Mutating a nanobody against a Corallococcus beta-lactamase hydrolase domain-containing protein

The target, a beta-lactamase hydrolase domain-containing protein from Corallococcus or one domain of it, had this sequence: MATERIKLGERWTVELSQPTRERVEALAAEGFRSLVNLRTSEEVGQALSPDEEGAVARQHGLQYLHMPVPPSNLGTEAARKFDEAVARLPAPTLVHCASGRRAGLLTLTQVARAEGLSGDDAVARAERLGIELNDQAKSILRQYADGEGRR

The starting nanobody had this sequence: QVQLVESGGGLVQAGGSLRLSCAASGSSYRIYFAGWYRQAPGKERELVAAIANTGITSYADSVKGRFTISRDNAKNTVYLQMNSLKPEDTAVYYCNFLLGREGKILFRLLSYWGKGTPVTVSS

The site combined the target's N-terminal segment, Met1 to Lys7, with a helix spanning Arg21 to Glu30. The binder's CDR3 loop lay along the first like an extra strand, its Phe107, Leu109 and Ser111 forming backbone hydrogen bonds with target Arg5, Thr3 and Met1, respectively. Binder Phe33 in CDR1 and framework residues Tyr37 and Leu47 covered the helix. Numbering is sequential along each chain, not by an antibody scheme.

All structures and binding effects were computed from models, not measured. Each candidate was made from the running best, initially the starting nanobody, and only improvements were carried forward.

The first candidate combined F33Y, A50E, I105V and L109A, and the modelled interface deteriorated sharply. No reliable pose emerged. Binder Phe33 had rested against target Ala26, Ala29 and Glu30, with binder Ala50 grazing Ala29. A hydroxyl and an acid may have suited that partly nonpolar, partly acidic patch poorly, though neither was tested alone.

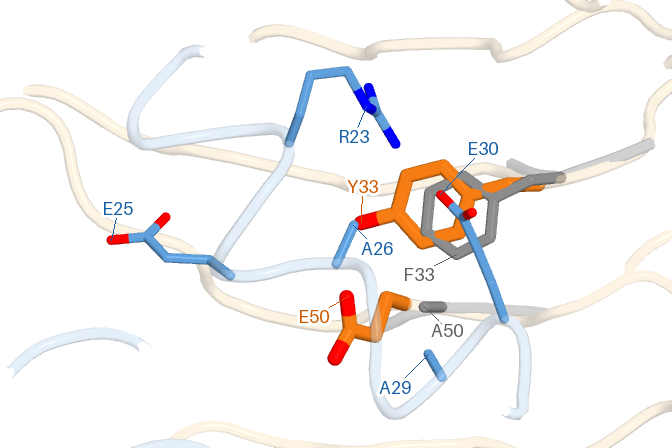
F33Y and A50E are shown with old side chains in gray, new ones in orange, and target residues including Ala26, Ala29 and Glu30 in blue. Dashes in these pictures mark polar contacts in a single prediction; only those that persist from model to model count as bonds in the text.

With A50F and S111T, the modelled interface again deteriorated badly, and the binder could not be placed with confidence. Phenylalanine may have crowded target Ala29, or threonine's branched side chain may have disturbed the backbone bond to target Met1.

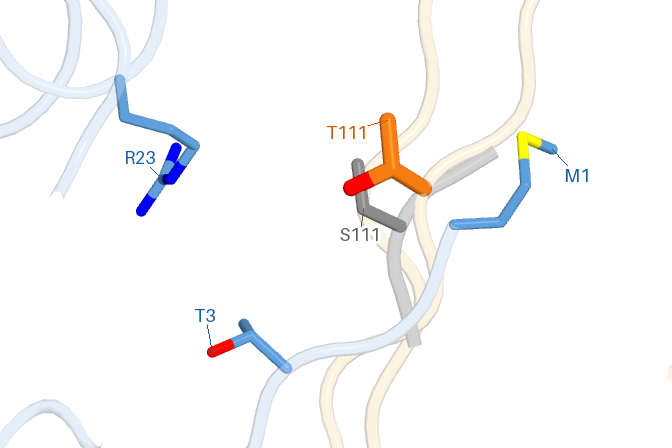
S111T is shown with target Met1, Thr3 and Arg23.

A52D, alone in CDR2, improved the modelled interface and became part of the running best. Alanine had brushed target Ala29 and Glu30, whereas aspartate brushed only Ala29. These contacts did not explain the gain.

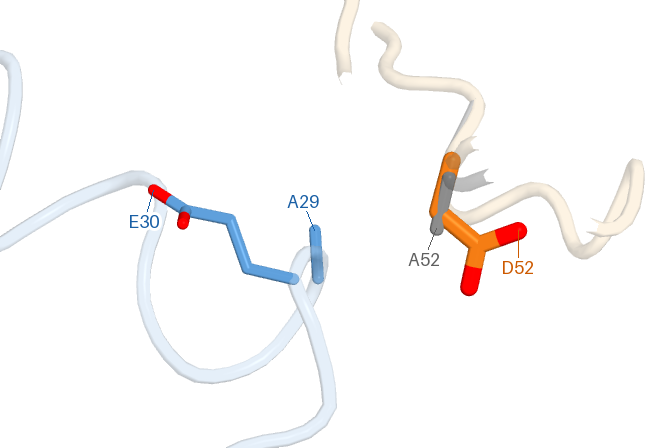
A52D is shown beside target Ala29 and Glu30.

The CDR3 mutations I105L, F107W and L109M brought a large deterioration in the modelled interface, leaving no dependable pose. In the running best, binder Ile105 lay against target Leu129, and binder Leu109 against target Arg5. All three replacements were hydrophobic, which suggests that shape mattered along this strand.

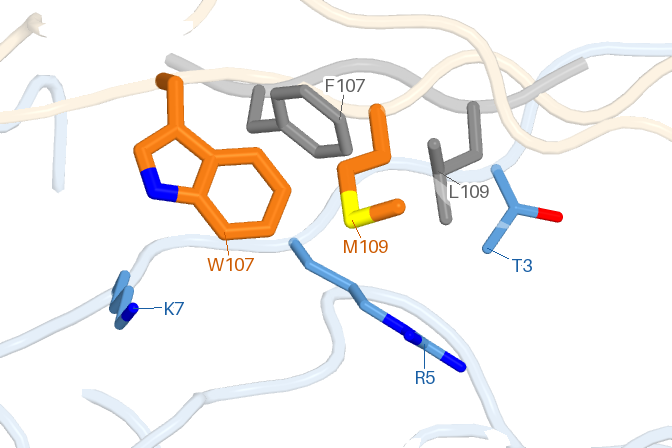
L109M and F107W appear with target Thr3, Arg5 and Lys7.

L109Y by itself left the modelled interface essentially unchanged and was not kept. Tyrosine lay against target Arg5 as leucine had, but the backbone bond to target Thr3 disappeared. An aromatic ring can stack on arginine, which perhaps offset that loss.

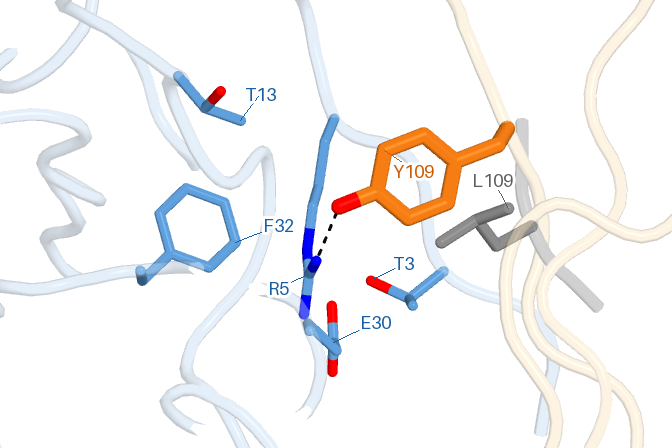
L109Y is shown among target residues including Thr3, Arg5 and Thr13.

When L109Y was paired with L110R, the modelled interface deteriorated markedly. Binder Arg110 kept leucine's contact with target Ala2 and added a salt bridge to target Glu4, but binder Tyr109 now only skimmed target Thr3 to Arg5. The new charge pair apparently could not compensate for a loosened strand.

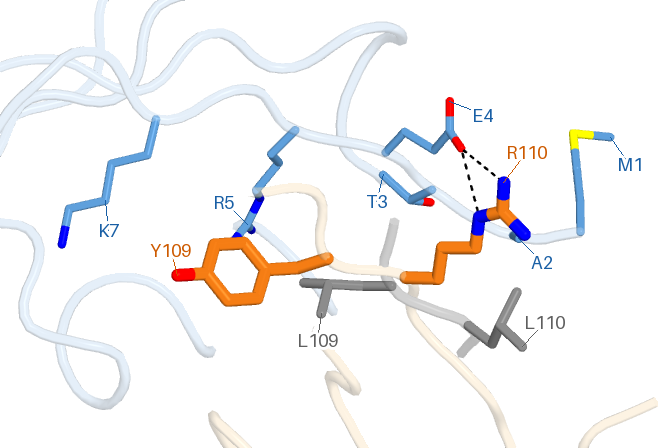
L109Y and L110R appear with target Met1 through Arg5 and Lys7.

F33N with L110H also made the modelled interface much worse, with no trustworthy pose. Both mutations put polar groups where hydrophobic side chains had touched target alanines, Ala26 and Ala29 for binder Phe33 and Ala2 for binder Leu110. Lost nonpolar packing was a plausible cause.

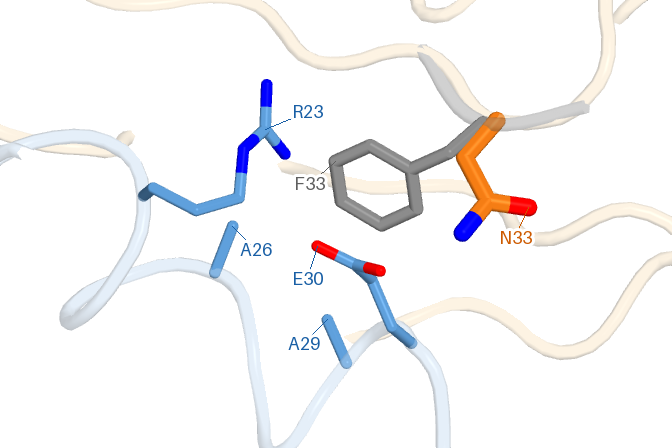
F33N is laid onto the earlier pose near target Ala26, Ala29 and Glu30.

The next candidate carried F107E, L109Y and S111D, and the modelled interface improved, making it the running best. Binder Glu107 and Tyr109 preserved the backbone bonds to target Arg5 and Thr3. Binder Ser111 had by then only grazed target Met1 and Arg23, whereas aspartate made a backbone bond to the former and a salt bridge to the latter. That bridge is an attractive explanation, since L109Y alone had been neutral, but S111D was not isolated.

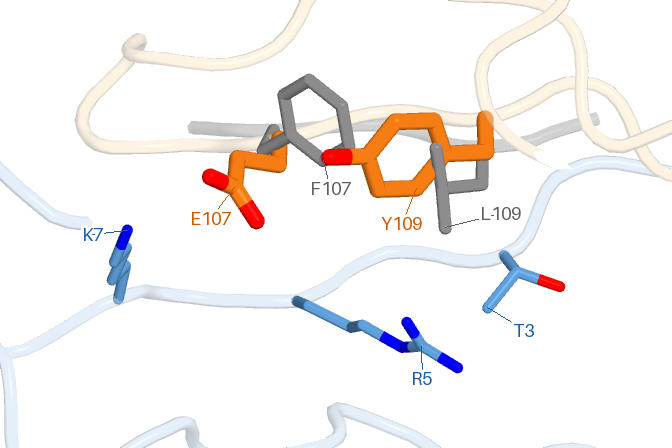
L109Y and F107E are shown along target Thr3, Arg5 and Lys7.

After F33W, L98M and D111S, the modelled interface was about as good as before, so the running best stood. The pose was different, however. Binder Trp33 and Met98 lost their predecessors' steady helix contacts, while binder Ser111 paired with the backbone of target Thr3, touched Arg5 and hydrogen-bonded to Arg23. The new contacts may have balanced the lost ones.

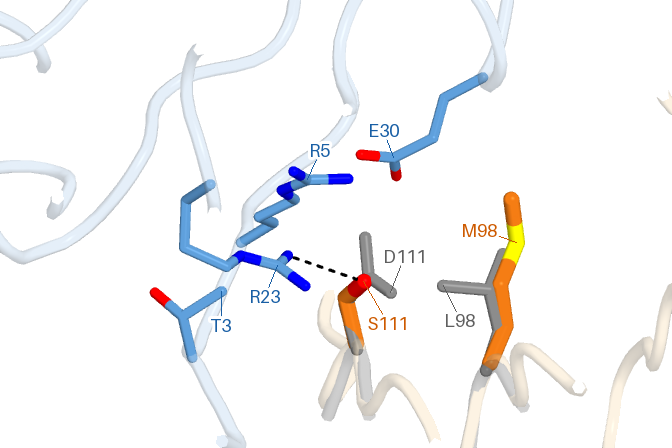
D111S and L98M appear with target Thr3, Arg5, Arg23 and Glu30, the old binder laid onto the new pose.

I105H and D111W caused a steep deterioration in the modelled interface, and no pose was convincing. Binder Ile105 had touched target Leu129 and bonded to the backbone of target Lys7. Histidine probably suited that leucine less well, and bulky tryptophan could not replace aspartate's salt bridge to target Arg23.

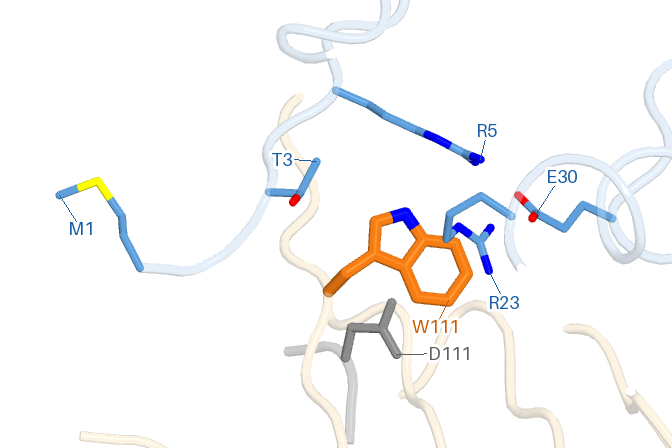
D111W is shown among target residues including Met1, Thr3 and Arg23.

With L106I, E107Q, Y109V and D111G, the modelled interface deteriorated. The strand slid by two residues, so binder positions 107, 109 and 111 paired with target Lys7, Arg5 and Thr3. Some new packing formed, but binder position 106 left target Ile6, binder Ile105 left target Leu129, and glycine offered target Arg23 no salt bridge. Those losses may have outweighed the gains.

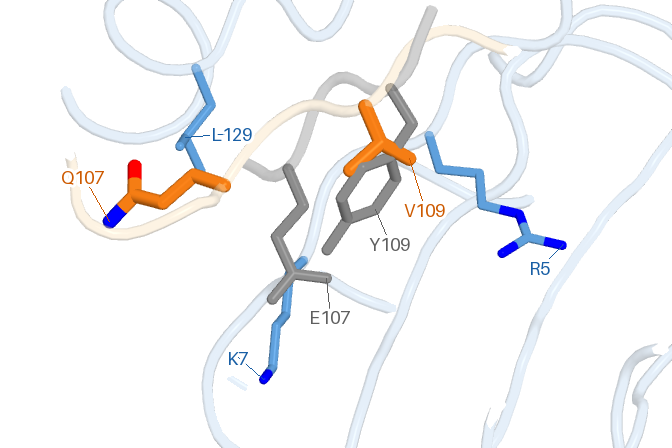
E107Q and Y109V appear with target Arg5, Lys7 and Leu129, the old binder laid onto the new pose.

Y32D, F33V, E107F and Y109A together left the modelled interface far worse and the pose unresolved. Valine and alanine shrank side chains that had covered the target's helix and Arg5, and aspartate put an acid near target Glu30. Any of these could have contributed.

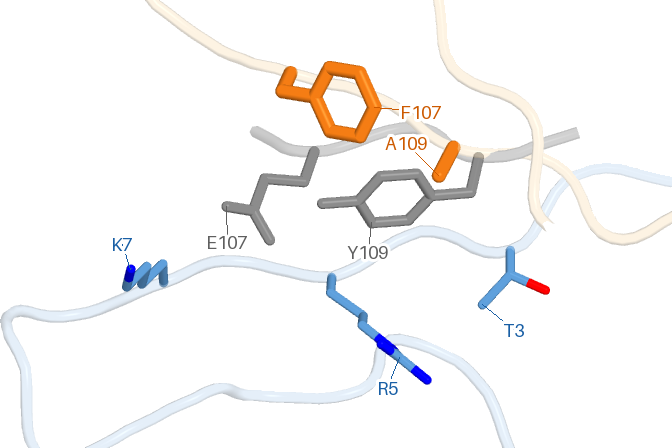
E107F and Y109A are laid onto the earlier pose beside target Thr3, Arg5 and Lys7.

S58G and L106T made the modelled interface deteriorate severely, again without a credible pose. Binder Ser58 in CDR2 had scarcely reached target Ala29, but binder Leu106 had nestled against target Ile6. Smaller, more polar threonine may have weakened that contact, while glycine may have loosened the backbone.

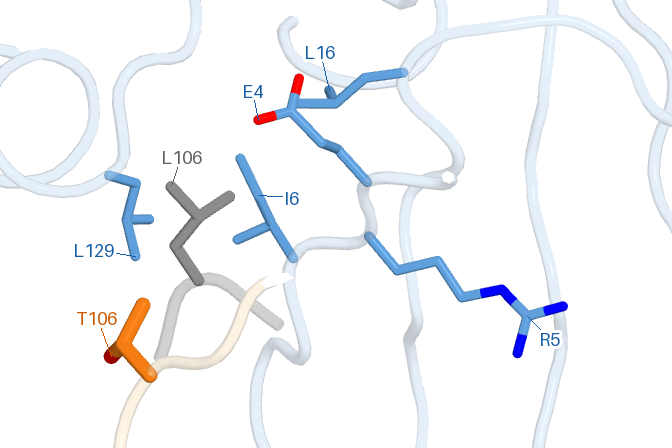
L106T is laid onto the earlier pose near target Ile6, Leu16 and Leu129.

On its own, L110R worsened the modelled interface. Leucine had only brushed target Met1 and Ala2, and arginine gained a salt bridge to target Glu4, but binder Leu106 lost its packing against target Ile6. Once more, the charge pair seemed to come at a cost elsewhere along the strand.

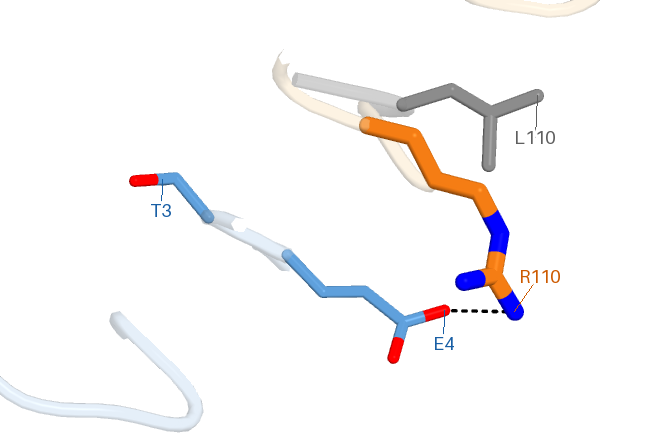
L110R appears with target Thr3 and Glu4, the old binder laid onto the new pose.

Combining A34T, N53S, T54N and L110R improved the modelled interface, and all four entered the running best. The first three positions had no steady target contact before or after, and binder Arg110 lay against target Glu4 without a salt bridge. The pose shifted, pairing binder Asp111 with target Thr3. Binder Tyr32 and Asp52 gained packing against target Lys7 and Glu30, although some helix contacts were lost and binder Arg30 approached the like-charged Lys7. Since L110R alone had hurt, one or more of its companions presumably helped indirectly, perhaps by reshaping CDR1 or CDR2.

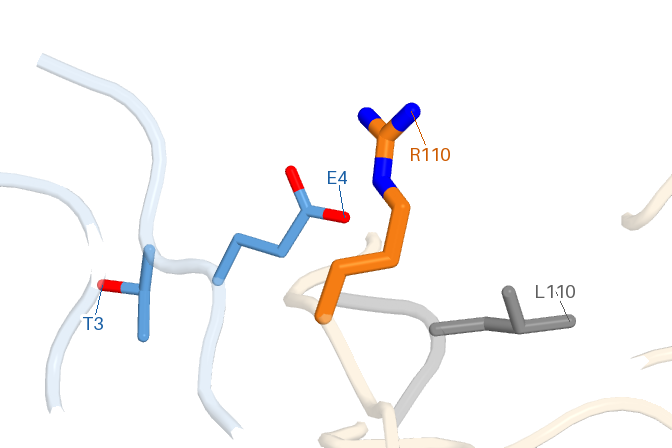
L110R is shown beside target Thr3 and Glu4, with the old binder laid onto this candidate's pose.

With Y29F and D111E, the modelled interface improved, and both were kept. Binder position 29 made no steady target contact either way. Binder Glu111 retained aspartate's hydrogen bonds to target Thr3 and salt bridge to target Arg23, and added packing against target Ala2. Elsewhere, binder Leu98 reached target Glu30 and binder Tyr32 left target Lys7. The longer acid may have fitted the shifted strand better, though it was not tested separately.

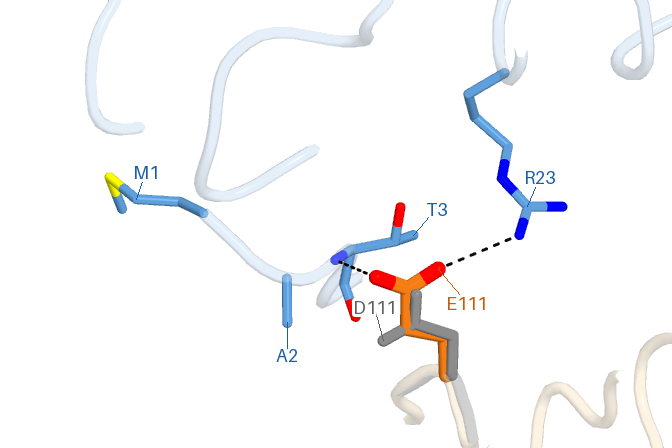
D111E is shown with target Met1, Ala2, Thr3 and Arg23.

That candidate was the best overall, with a confidently modelled interface predicted to be far better than the starting one. It carried Y29F, A34T, A52D, N53S, T54N, F107E, L109Y, L110R and S111E, giving this sequence: QVQLVESGGGLVQAGGSLRLSCAASGSSFRIYFTGWYRQAPGKERELVAAIDSNGITSYADSVKGRFTISRDNAKNTVYLQMNSLKPEDTAVYYCNFLLGREGKILERYREYWGKGTPVTVSS

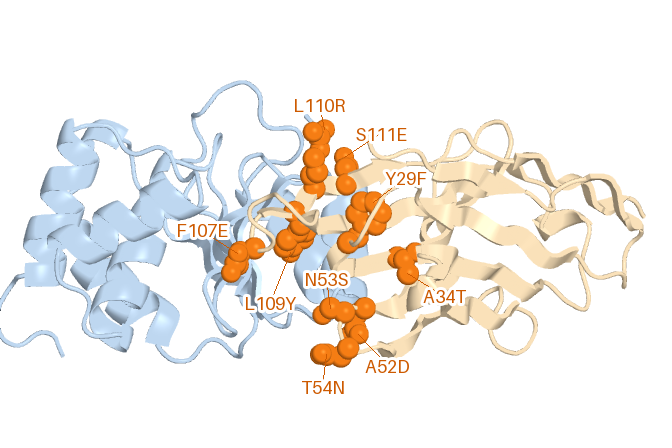
The whole final complex shows the target in pale blue, the binder in pale orange, and side chains that differ from the start as orange spheres.

Against this target, the predictions favored a CDR3 strand whose positions 107, 109 and 111 paired with the backbone of target Lys7, Arg5 and Thr3, although that alignment alone was not enough. The favored binder had an acid at 111 for target Arg23, tyrosine at 109 against target Arg5 and Thr13, and arginine at 108 for target Glu4, with its Ile105 and Glu107 against target Leu129. On the helix, hydrophobic binder Phe33 and Leu47 covered target Ala29 and Ala26, binder Arg45 formed a salt bridge with target Glu22, and aspartate was preferred to alanine at binder position 52.

The predictions disfavored candidates with small or polar residues at binder position 33, bulk or charge at 50, small side chains at 109, or replacements for Ile105 and Leu106, though all of that evidence came from combined mutations. They also disfavored gaining a salt bridge at 110 at the expense of strand pairing or hydrophobic packing.